# Designing a nanobody against an anti-anti-sigma factor

The target is an anti-anti-sigma factor from Amycolatopsis: MGVSFEPERLEIVRLETSSGIVALALTGELDAGTTPKLASALVRALDEVPEVLVLDLSRLSFISVAGARSIRLTHDAAGATRLRIVTGGSRAADVLLHRTGFAAVLDCYPTRAAALSAGSRTSFLSQAKANWNN

The starting nanobody, with both chains numbered sequentially: EVQLQESGGGLVQAGGSLRLSCAASGSIISTNIMGWYRQAPGKQREVVAVINRSGKTRYVDSVKGRFTISRDNAKNTVYLQMNSLKPEDTAVYYCNVVIYNFGVTQEWGKGTLVTVSS

Backbone model:
Amino acid sequence: MGVSFEPERLEIVRLETSSGIVALALTGELDAGTTPKLASALVRALDEVPEVLVLDLSRLSFISVAGARSIRLTHDAAGATRLRIVTGGSRAADVLLHRTGFAAVLDCYPTRAAALSAGSRTSFLSQAKANWNN
Amino acid sequence: EVQLQESGGGLVQAGGSLRLSCAASGSIISTNIMGWYRQAPGKQREVVAVINRSGKTRYVDSVKGRFTISRDNAKNTVYLQMNSLKPEDTAVYYCNVVIYNFGVTQEWGKGTLVTVSS
């Protein structure tokens, strides 16, 4: 009888990017139990003081309020780093971020390519929603 | 818990200099990023400069070449040397530290007023 292992519920992969950009791609489930793994990766990424941090949620199959709150806290603590969130490809991420109202505050992008190639501008939809929410 | 104490603000004429200091004290949690933010009357708080433990810095464009952030890790103290001050630099300057506990959070000082007169 061999040793069995639980599959990873959340995988975080750092992408190869140009200087000044850190990009993390998440696959699987982001919930209260997996949020500590994300928090550790975010701490390491922010400590590099990048110009841009991309958090790609496109392959999340599930996100809880706890997971979404962790992303919002990262936004609030990002300082000089511009946090960009990729939500296209994950209905779970898109729905929950809208339900919590966090989509109006976060700088959301439909694709990884859009997030990586954006200049200093805020996405049009995120900026419009932020101005509407008082 | 980390506590932040700013000092060094005041009134200075345009073209002058000030040096701000902020000591972080309290819990054992190692601080990795310290920074300075400012808030002018009627405006939102904005980042001025940040520095990590290895000395890597990032500045807002309007202060590059004029302001220098530095830190003394042994004293858990961050400094902001402000040269060639302009009236538009007038603001309350806040010290900030990013705290690593069960997530990424931050702590703020109470602020120190910098007034730059014409």

All structures and binding effects here come from computation, not from experiment.

1. What happens when the binder's CDR3 changes tyrosine 100 to arginine, glycine 103 to methionine and glutamine 106 to tryptophan? Result: the design scores far below the start, which remains the working design. Originally, Tyr100 rests on the target's Val43, Gly103 grazes its Ala39, and Gln106 hydrogen-bonds to its Asp76 backbone and touches its Ala77. The variant has no reliable pose, so no one mutation can be blamed.

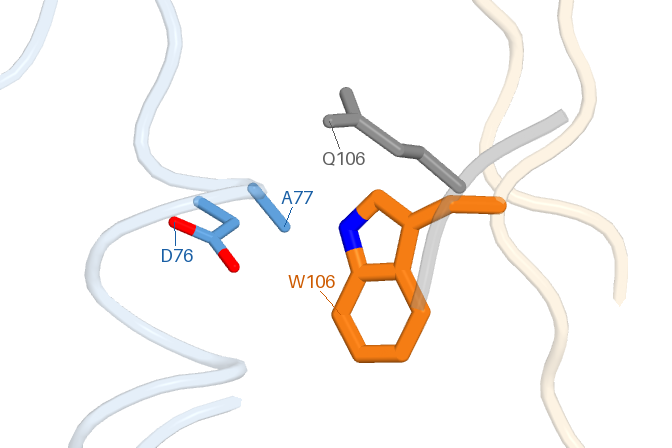
Glutamine 106 to tryptophan, laid onto the earlier pose near the target's Asp76 and Ala77, with the old side chain gray, the new one orange and target residues blue. Dashes in these pictures mark polar contacts in a single prediction; only those that persist from model to model count as bonds in the text.

2. What does tyrosine 100 to arginine do alone? Result: it scores about level with the working design and is not kept. Arginine's long stem still lies against the target's Val43, and its charged tip forms a salt bridge with Asp47. As the pose shifts, the binder's Asn32 gains a hydrogen bond to that aspartate, while its Lys56 stops packing against the target's Glu48. Gains and losses may simply cancel.

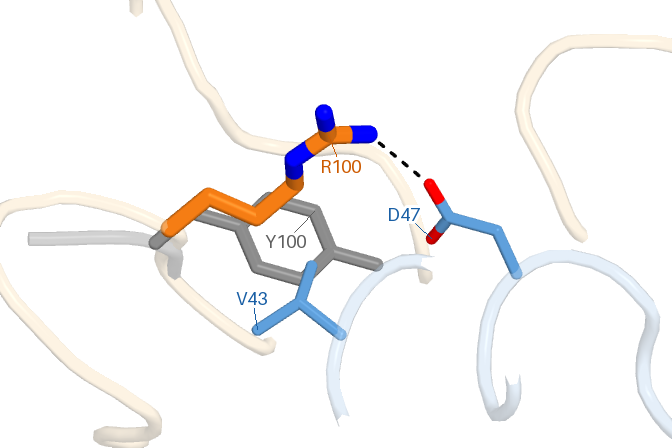
Tyrosine 100 to arginine, with the target's Val43 and Asp47.

3. How about asparagine 52 to leucine in CDR2, with tyrosine 100 to phenylalanine and valine 104 to isoleucine in CDR3? Result: this scores far below the working design, with no dependable pose. The binder's Asn52 hydrogen-bonds to the backbone of the target's Asp47, which a leucine side chain cannot do. That is a plausible cost, though the mutations are not separated here.

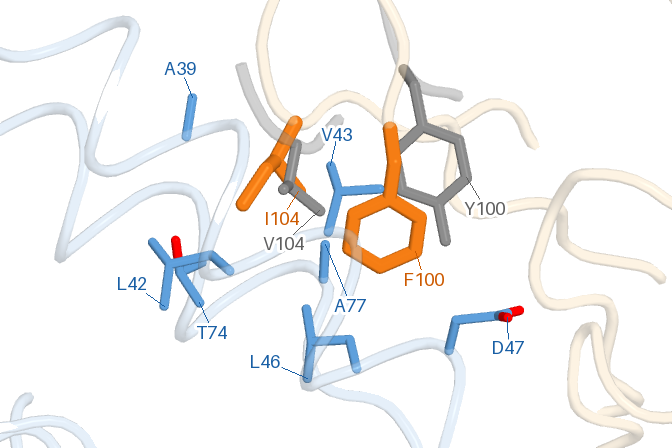
Valine 104 to isoleucine and tyrosine 100 to phenylalanine, laid onto the earlier pose near the target's Ala39, Val43 and Leu46.

4. What follows from valine 50 to tyrosine and arginine 58 to histidine in CDR2, plus valine 104 to glutamate? Result: the design scores far below the working design and cannot be placed with confidence. The binder's Val50 sits against the target's Ala80, and its Arg58 bonds to the target's Val49 backbone and pairs with Glu51. Histidine is shorter and mostly uncharged, while glutamate would bring charge near the target's greasy Val43, Leu46 and Leu73. Either could hurt, as could tyrosine's bulk.

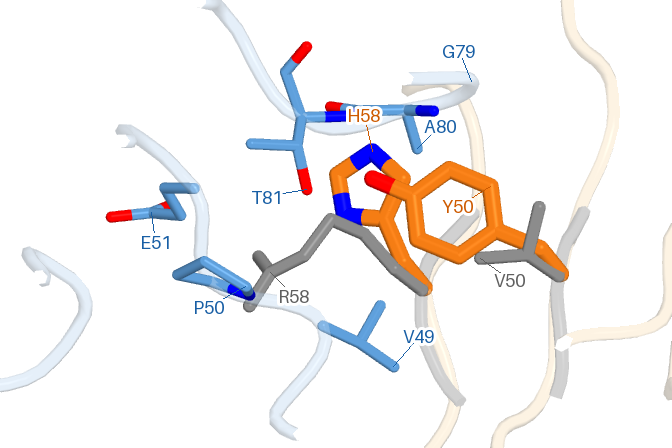
Valine 50 to tyrosine and arginine 58 to histidine, laid onto the earlier pose near the target's Val49, Glu51 and Ala80.

5. Where does valine 50 to arginine, paired with tyrosine 100 to serine, lead? Result: it scores below the working design. The binder's Arg50 trades packing on the target's Ala80 for hydrogen bonds to the backbone of Ala77 and Ala78, and its Ser100 still touches the target's Val43. In the shifted pose, the binder's Val104 gains the target's Ala39 and Leu42, but its Arg58 loses Ala80. The new bonds may not repay the lost nonpolar surface.

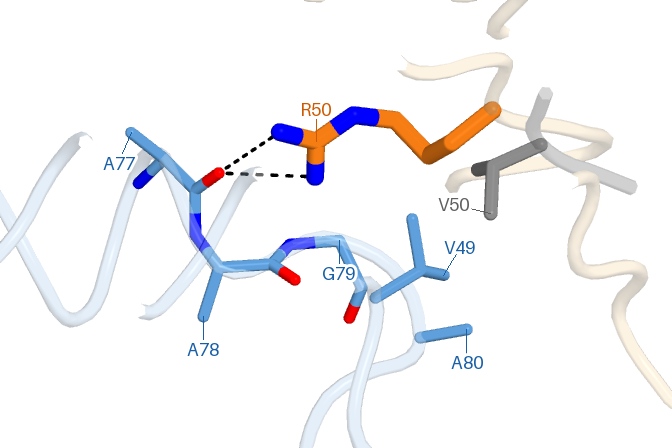
Valine 50 to arginine, with the target's Ala77, Ala78 and Ala80.

6. What about valine 104 to isoleucine by itself? Result: it scores above the start and becomes the working design. Valine only brushes the target's Val43, Leu46, Leu73, Thr74 and Ala77, whereas isoleucine settles against Val43. Its extra carbon probably fills a little space on this hydrophobic patch between helices.

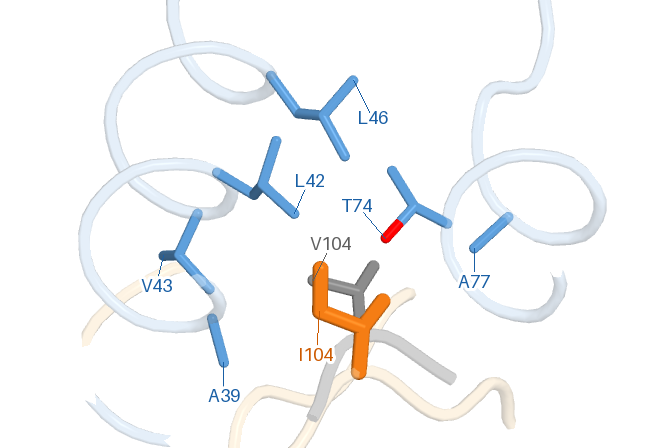
Valine 104 to isoleucine, with the target's Val43, Leu46, Thr74 and Ala77.

7. With Ile104 in place, what does asparagine 52 to histidine do? Result: the design scores far below the working design, and no trustworthy pose emerges. The binder's Asn52 bonds to the target's Asp47 backbone and lies against its Val49. Histidine can form hydrogen bonds too, so the likelier trouble is the size or shape of its ring.

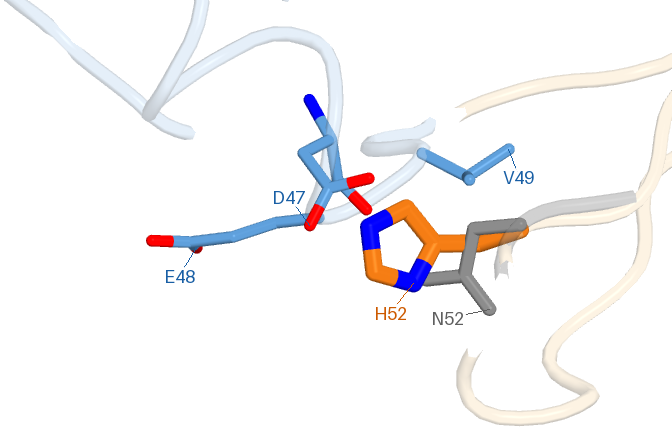
Asparagine 52 to histidine, laid onto the earlier pose near the target's Asp47, Glu48 and Val49.

8. How does the binder respond to isoleucine 33 to valine in CDR1, valine 50 to aspartate and asparagine 52 to tyrosine? Result: it scores far below the working design, without a settled pose. The binder's Ile33 lies against the target's Asp47, and its Val50 skims the target's Val49 and Ala80. Aspartate would put charge beside those nonpolar residues, and tyrosine puts another ring at 52, but their effects cannot be told apart.

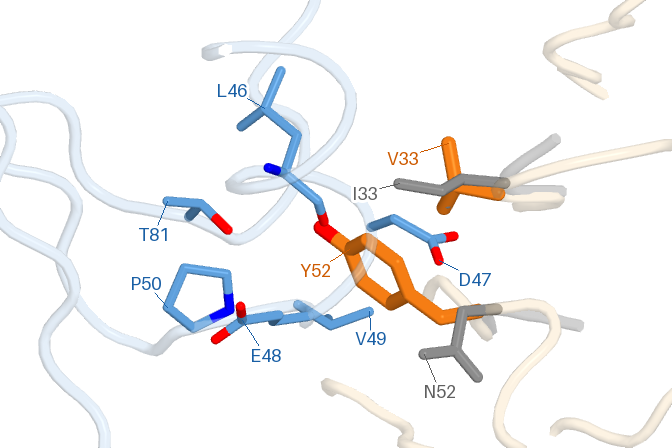
Asparagine 52 to tyrosine and isoleucine 33 to valine, laid onto the earlier pose near the target's Leu46, Asp47 and Val49.

9. What comes of isoleucine 33 to glutamate, arginine 58 to valine and tyrosine 100 to phenylalanine? Result: these score far below the working design and leave the pose uncertain. Glutamate at 33 might repel the target's Asp47. Valine at 58 cannot reproduce arginine's hydrogen bonds to the backbone of the target's Val49 and Pro50. Either is a possible cause.

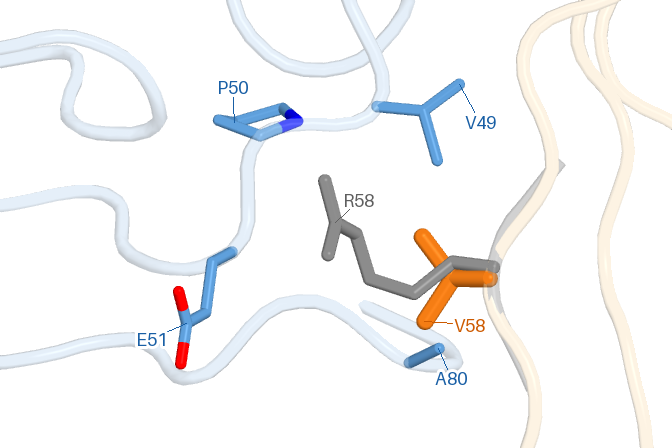
Arginine 58 to valine, laid onto the earlier pose near the target's Val49, Pro50, Glu51 and Ala80.

10. What is the effect of arginine 53 to serine in CDR2, glycine 103 to phenylalanine and isoleucine 104 back to valine? Result: the design scores above the working design and replaces it, with all three mutations carried forward. Where Arg53 had no stable contact, serine hydrogen-bonds to the target's Asp47. The binder's Phe103 spreads over the target's Thr35, Ser70 and Leu73, surface that glycine left uncovered. The pose moves, and the binder's Val104 meets the target's Ala39 and Val43. The added bond and the added packing may both contribute.

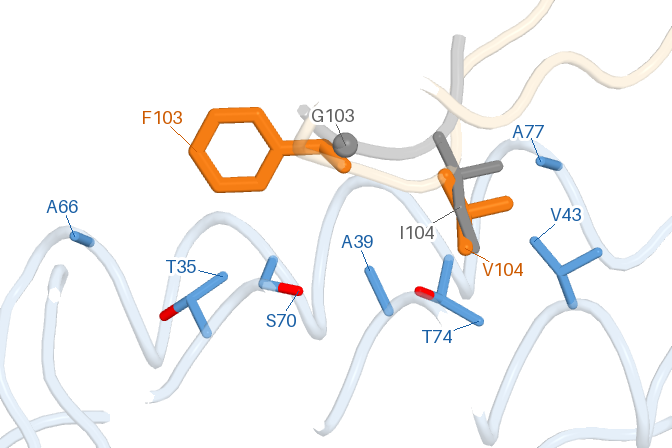
Isoleucine 104 to valine and glycine 103 to phenylalanine, with the target's Thr35, Ala39, Val43 and Ser70.

11. How do isoleucine 33 to glutamine and asparagine 52 to serine fare together? Result: the pair scores above the working design, and both are kept. Ile33 only leaned on the target's Leu46 and Asp47, whereas glutamine bonds to the Leu46 backbone and, through its own backbone, to Asp47. The binder's Ser52 gives up asparagine's hydrogen bond but stays against that aspartate. The shifted pose also brings the binder's Val50, Tyr100 and Val104 against the target's Val49, Pro36 and Leu42, respectively. Compact polar groups may suit this helix end, though neither mutation is tested alone.

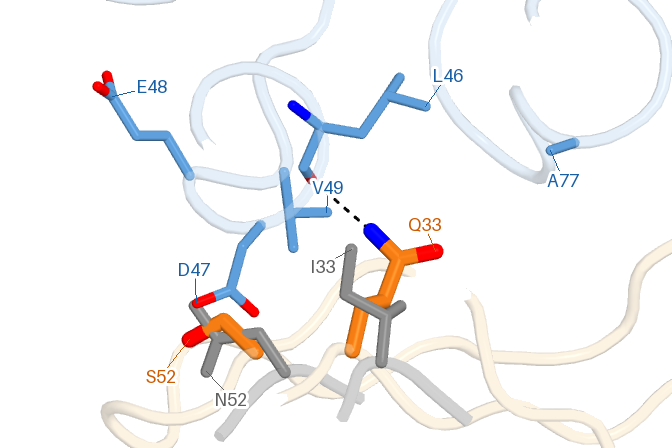
Isoleucine 33 to glutamine and asparagine 52 to serine, with the target's Leu46, Asp47 and Val49.

12. What if serine 52 to threonine is combined with phenylalanine 102 to leucine in CDR3? Result: this scores far below the working design. Threonine still contacts the target's Asp47, but leucine only skims the target's Pro36, where the phenylalanine ring rested. The binder's Tyr100 loses that proline too, and its Gln33 loses the backbone bond to Asp47. Aromatic rings pack well against proline, so losing one may matter, as may threonine's extra methyl group.

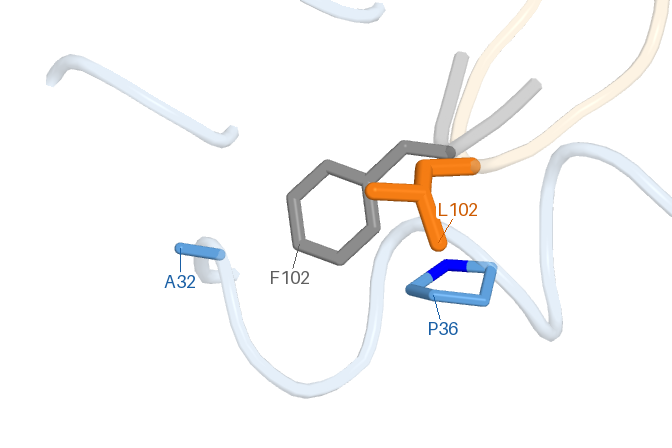
Phenylalanine 102 to leucine, with the target's Ala32 and Pro36.

13. What do asparagine 32 to leucine in CDR1, valine 50 to alanine and phenylalanine 103 to valine bring? Result: the design scores far below the working design. The binder's Leu32 and Val103 find no lasting contact, so the packing on the target's Thr35, Ser70 and Leu73 disappears, and Ala50 hardly reaches the target's Val49. In the altered pose, the binder's Gln33 and Tyr37 gain hydrogen bonds to the target's backbone around Ala80, apparently too little to compensate.

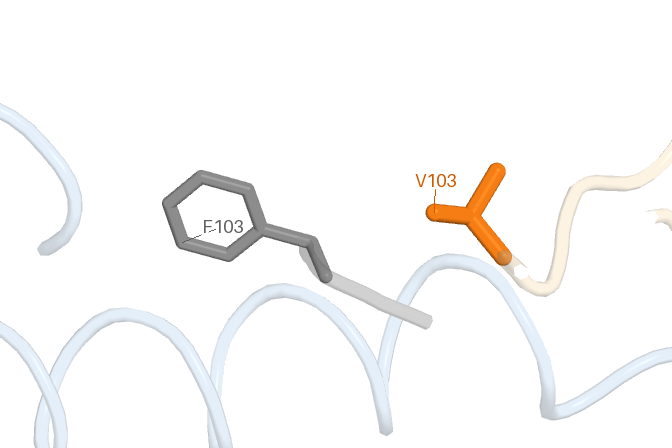
Phenylalanine 103 to valine, with the old binder laid onto the new pose and no target residue near enough to draw.

14. What does tyrosine 100 to phenylalanine do on its own? Result: it scores about the same as the working design, which keeps tyrosine. Both rings cover the target's Pro36, Ala39, Ser40 and Val43, suggesting that the hydroxyl adds little. This also makes Phe100 a less likely culprit in designs 3 and 9.

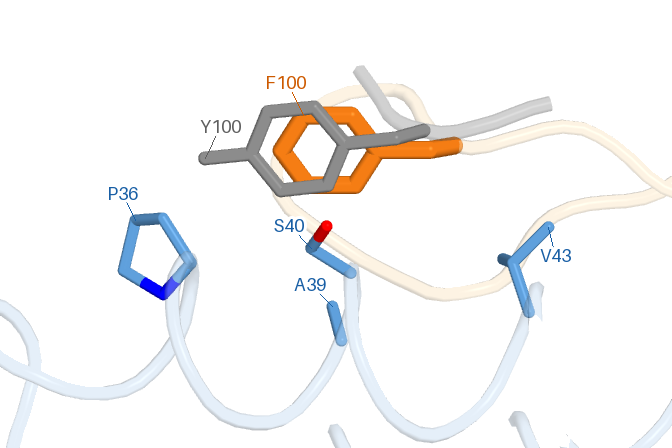
Tyrosine 100 to phenylalanine, with the target's Pro36, Ala39, Ser40 and Val43.

15. How does asparagine 32 to lysine work with serine 52 to histidine? Result: the pair scores far below the working design and yields no convincing pose. Both of the original residues sit by the target's Asp47, Asn32 only loosely. Lysine might complement that charge, but histidine at 52 was enough to upset design 7 and may do so here.

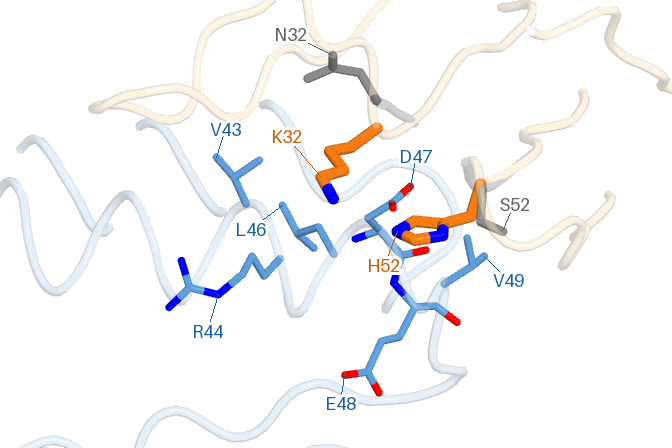
Serine 52 to histidine and asparagine 32 to lysine, laid onto the earlier pose near the target's Leu46, Asp47 and Glu48.

16. And threonine 31 to asparagine in CDR1, with serine 52 to lysine? Result: this design scores far below the working design, its pose unresolved. The binder's Thr31 only grazes the target's Asp47, while its Ser52 sits right against it. Lysine may be too long for that spot despite its opposite charge, though it is not tested alone.

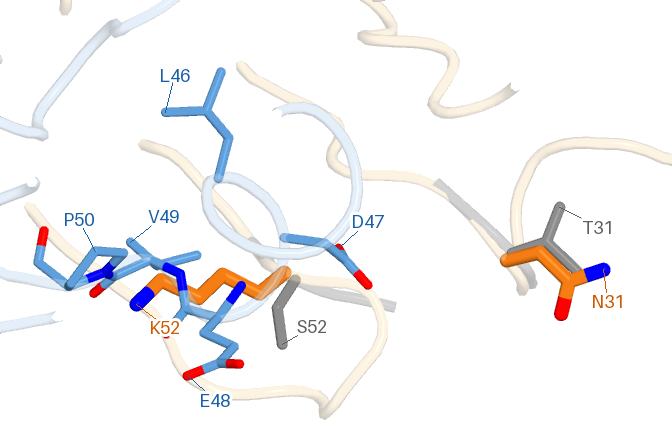
Serine 52 to lysine and threonine 31 to asparagine, laid onto the earlier pose near the target's Asp47, Glu48 and Val49.

17. What results from valine 50 to methionine, serine 52 to aspartate and tyrosine 100 to valine? Result: the design scores far below the working design, with no reliable placement. Aspartate would face the like charge of the target's Asp47, methionine might crowd its Val49, and valine offers less surface to its helix from Pro36 to Val43. Any of these could be responsible.

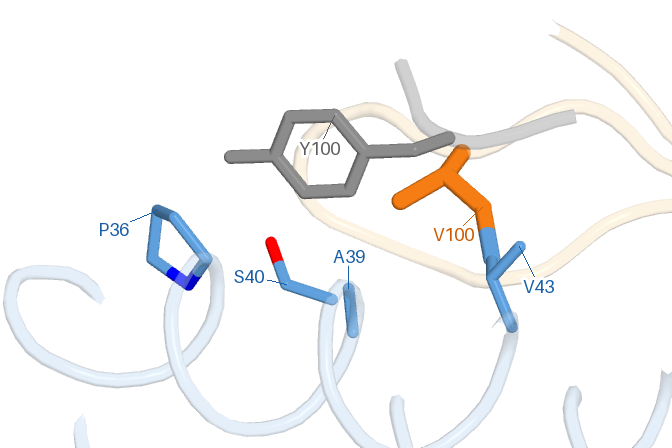
Tyrosine 100 to valine, with the target's Pro36, Ala39, Ser40 and Val43.

18. What does serine 53 to glycine do? Result: it scores below the working design. Glycine keeps the backbone hydrogen bond to the target's Asp47 but has no hydroxyl for the side-chain bond. The pose shifts, and the binder's Ser52 and Ser54 pick up bonds to that aspartate, while its Gln33 and Lys56 lose bonds to the target's Asp47 and Glu48. The hydroxyl probably helps hold the loop in place, and glycine's flexibility may add to the cost.

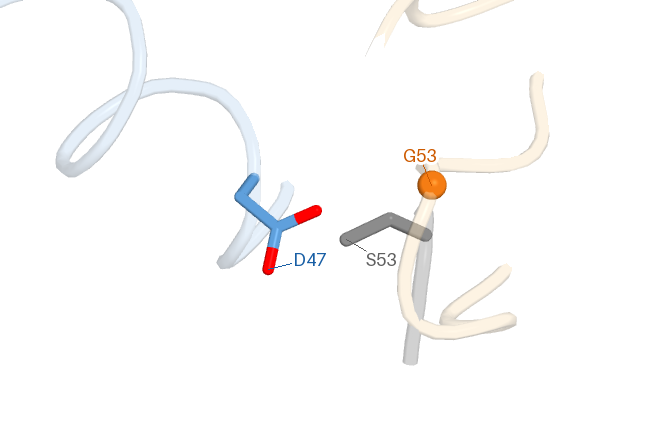
Serine 53 to glycine, with the target's Asp47.

The best overall is design 11, which has a confidently predicted interface and scores far above the start. It carries isoleucine 33 to glutamine, asparagine 52 to serine, arginine 53 to serine and glycine 103 to phenylalanine.

Its sequence is: EVQLQESGGGLVQAGGSLRLSCAASGSIISTNQMGWYRQAPGKQREVVAVISSSGKTRYVDSVKGRFTISRDNAKNTVYLQMNSLKPEDTAVYYCNVVIYNFFVTQEWGKGTLVTVSS

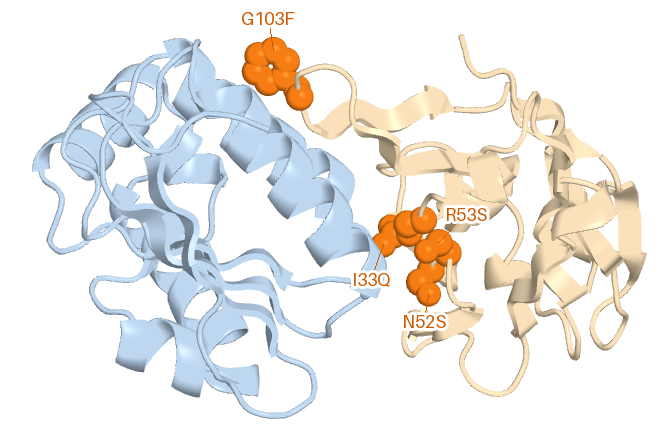
The whole final complex, with the target pale blue, the binder pale orange and the side chains that differ from the start as orange spheres.

What does this target want from a binder? Around its Leu46 and Asp47, the predictions favor neutral hydrogen-bonding groups: glutamine at binder position 33 and serine at 52 and 53. Along the target's next loop, the binder's Val50 supplies nonpolar packing, Lys56 and Arg58 bond to the backbone, and framework Val47 covers the target's Gly79 and Ala80.

On the target's helices, the predictions favor hydrophobic coverage from CDR3. That means tyrosine or phenylalanine at 100, phenylalanine at 102 against the target's Pro36, and phenylalanine at 103 across its Thr35, Ser70 and Leu73. Position 104 suits valine or, in the starting context, isoleucine, while Gln106 bonds to the target's Asp76 backbone.

The predictions argue most directly against histidine at 52 and glycine at 53. On weaker evidence, drawn from combined mutations, they also discourage other bulky or charged residues at 52, acidic residues at 33, 50 or 104, replacing Val50 or Arg58, and shrinking the rings at 102 and 103.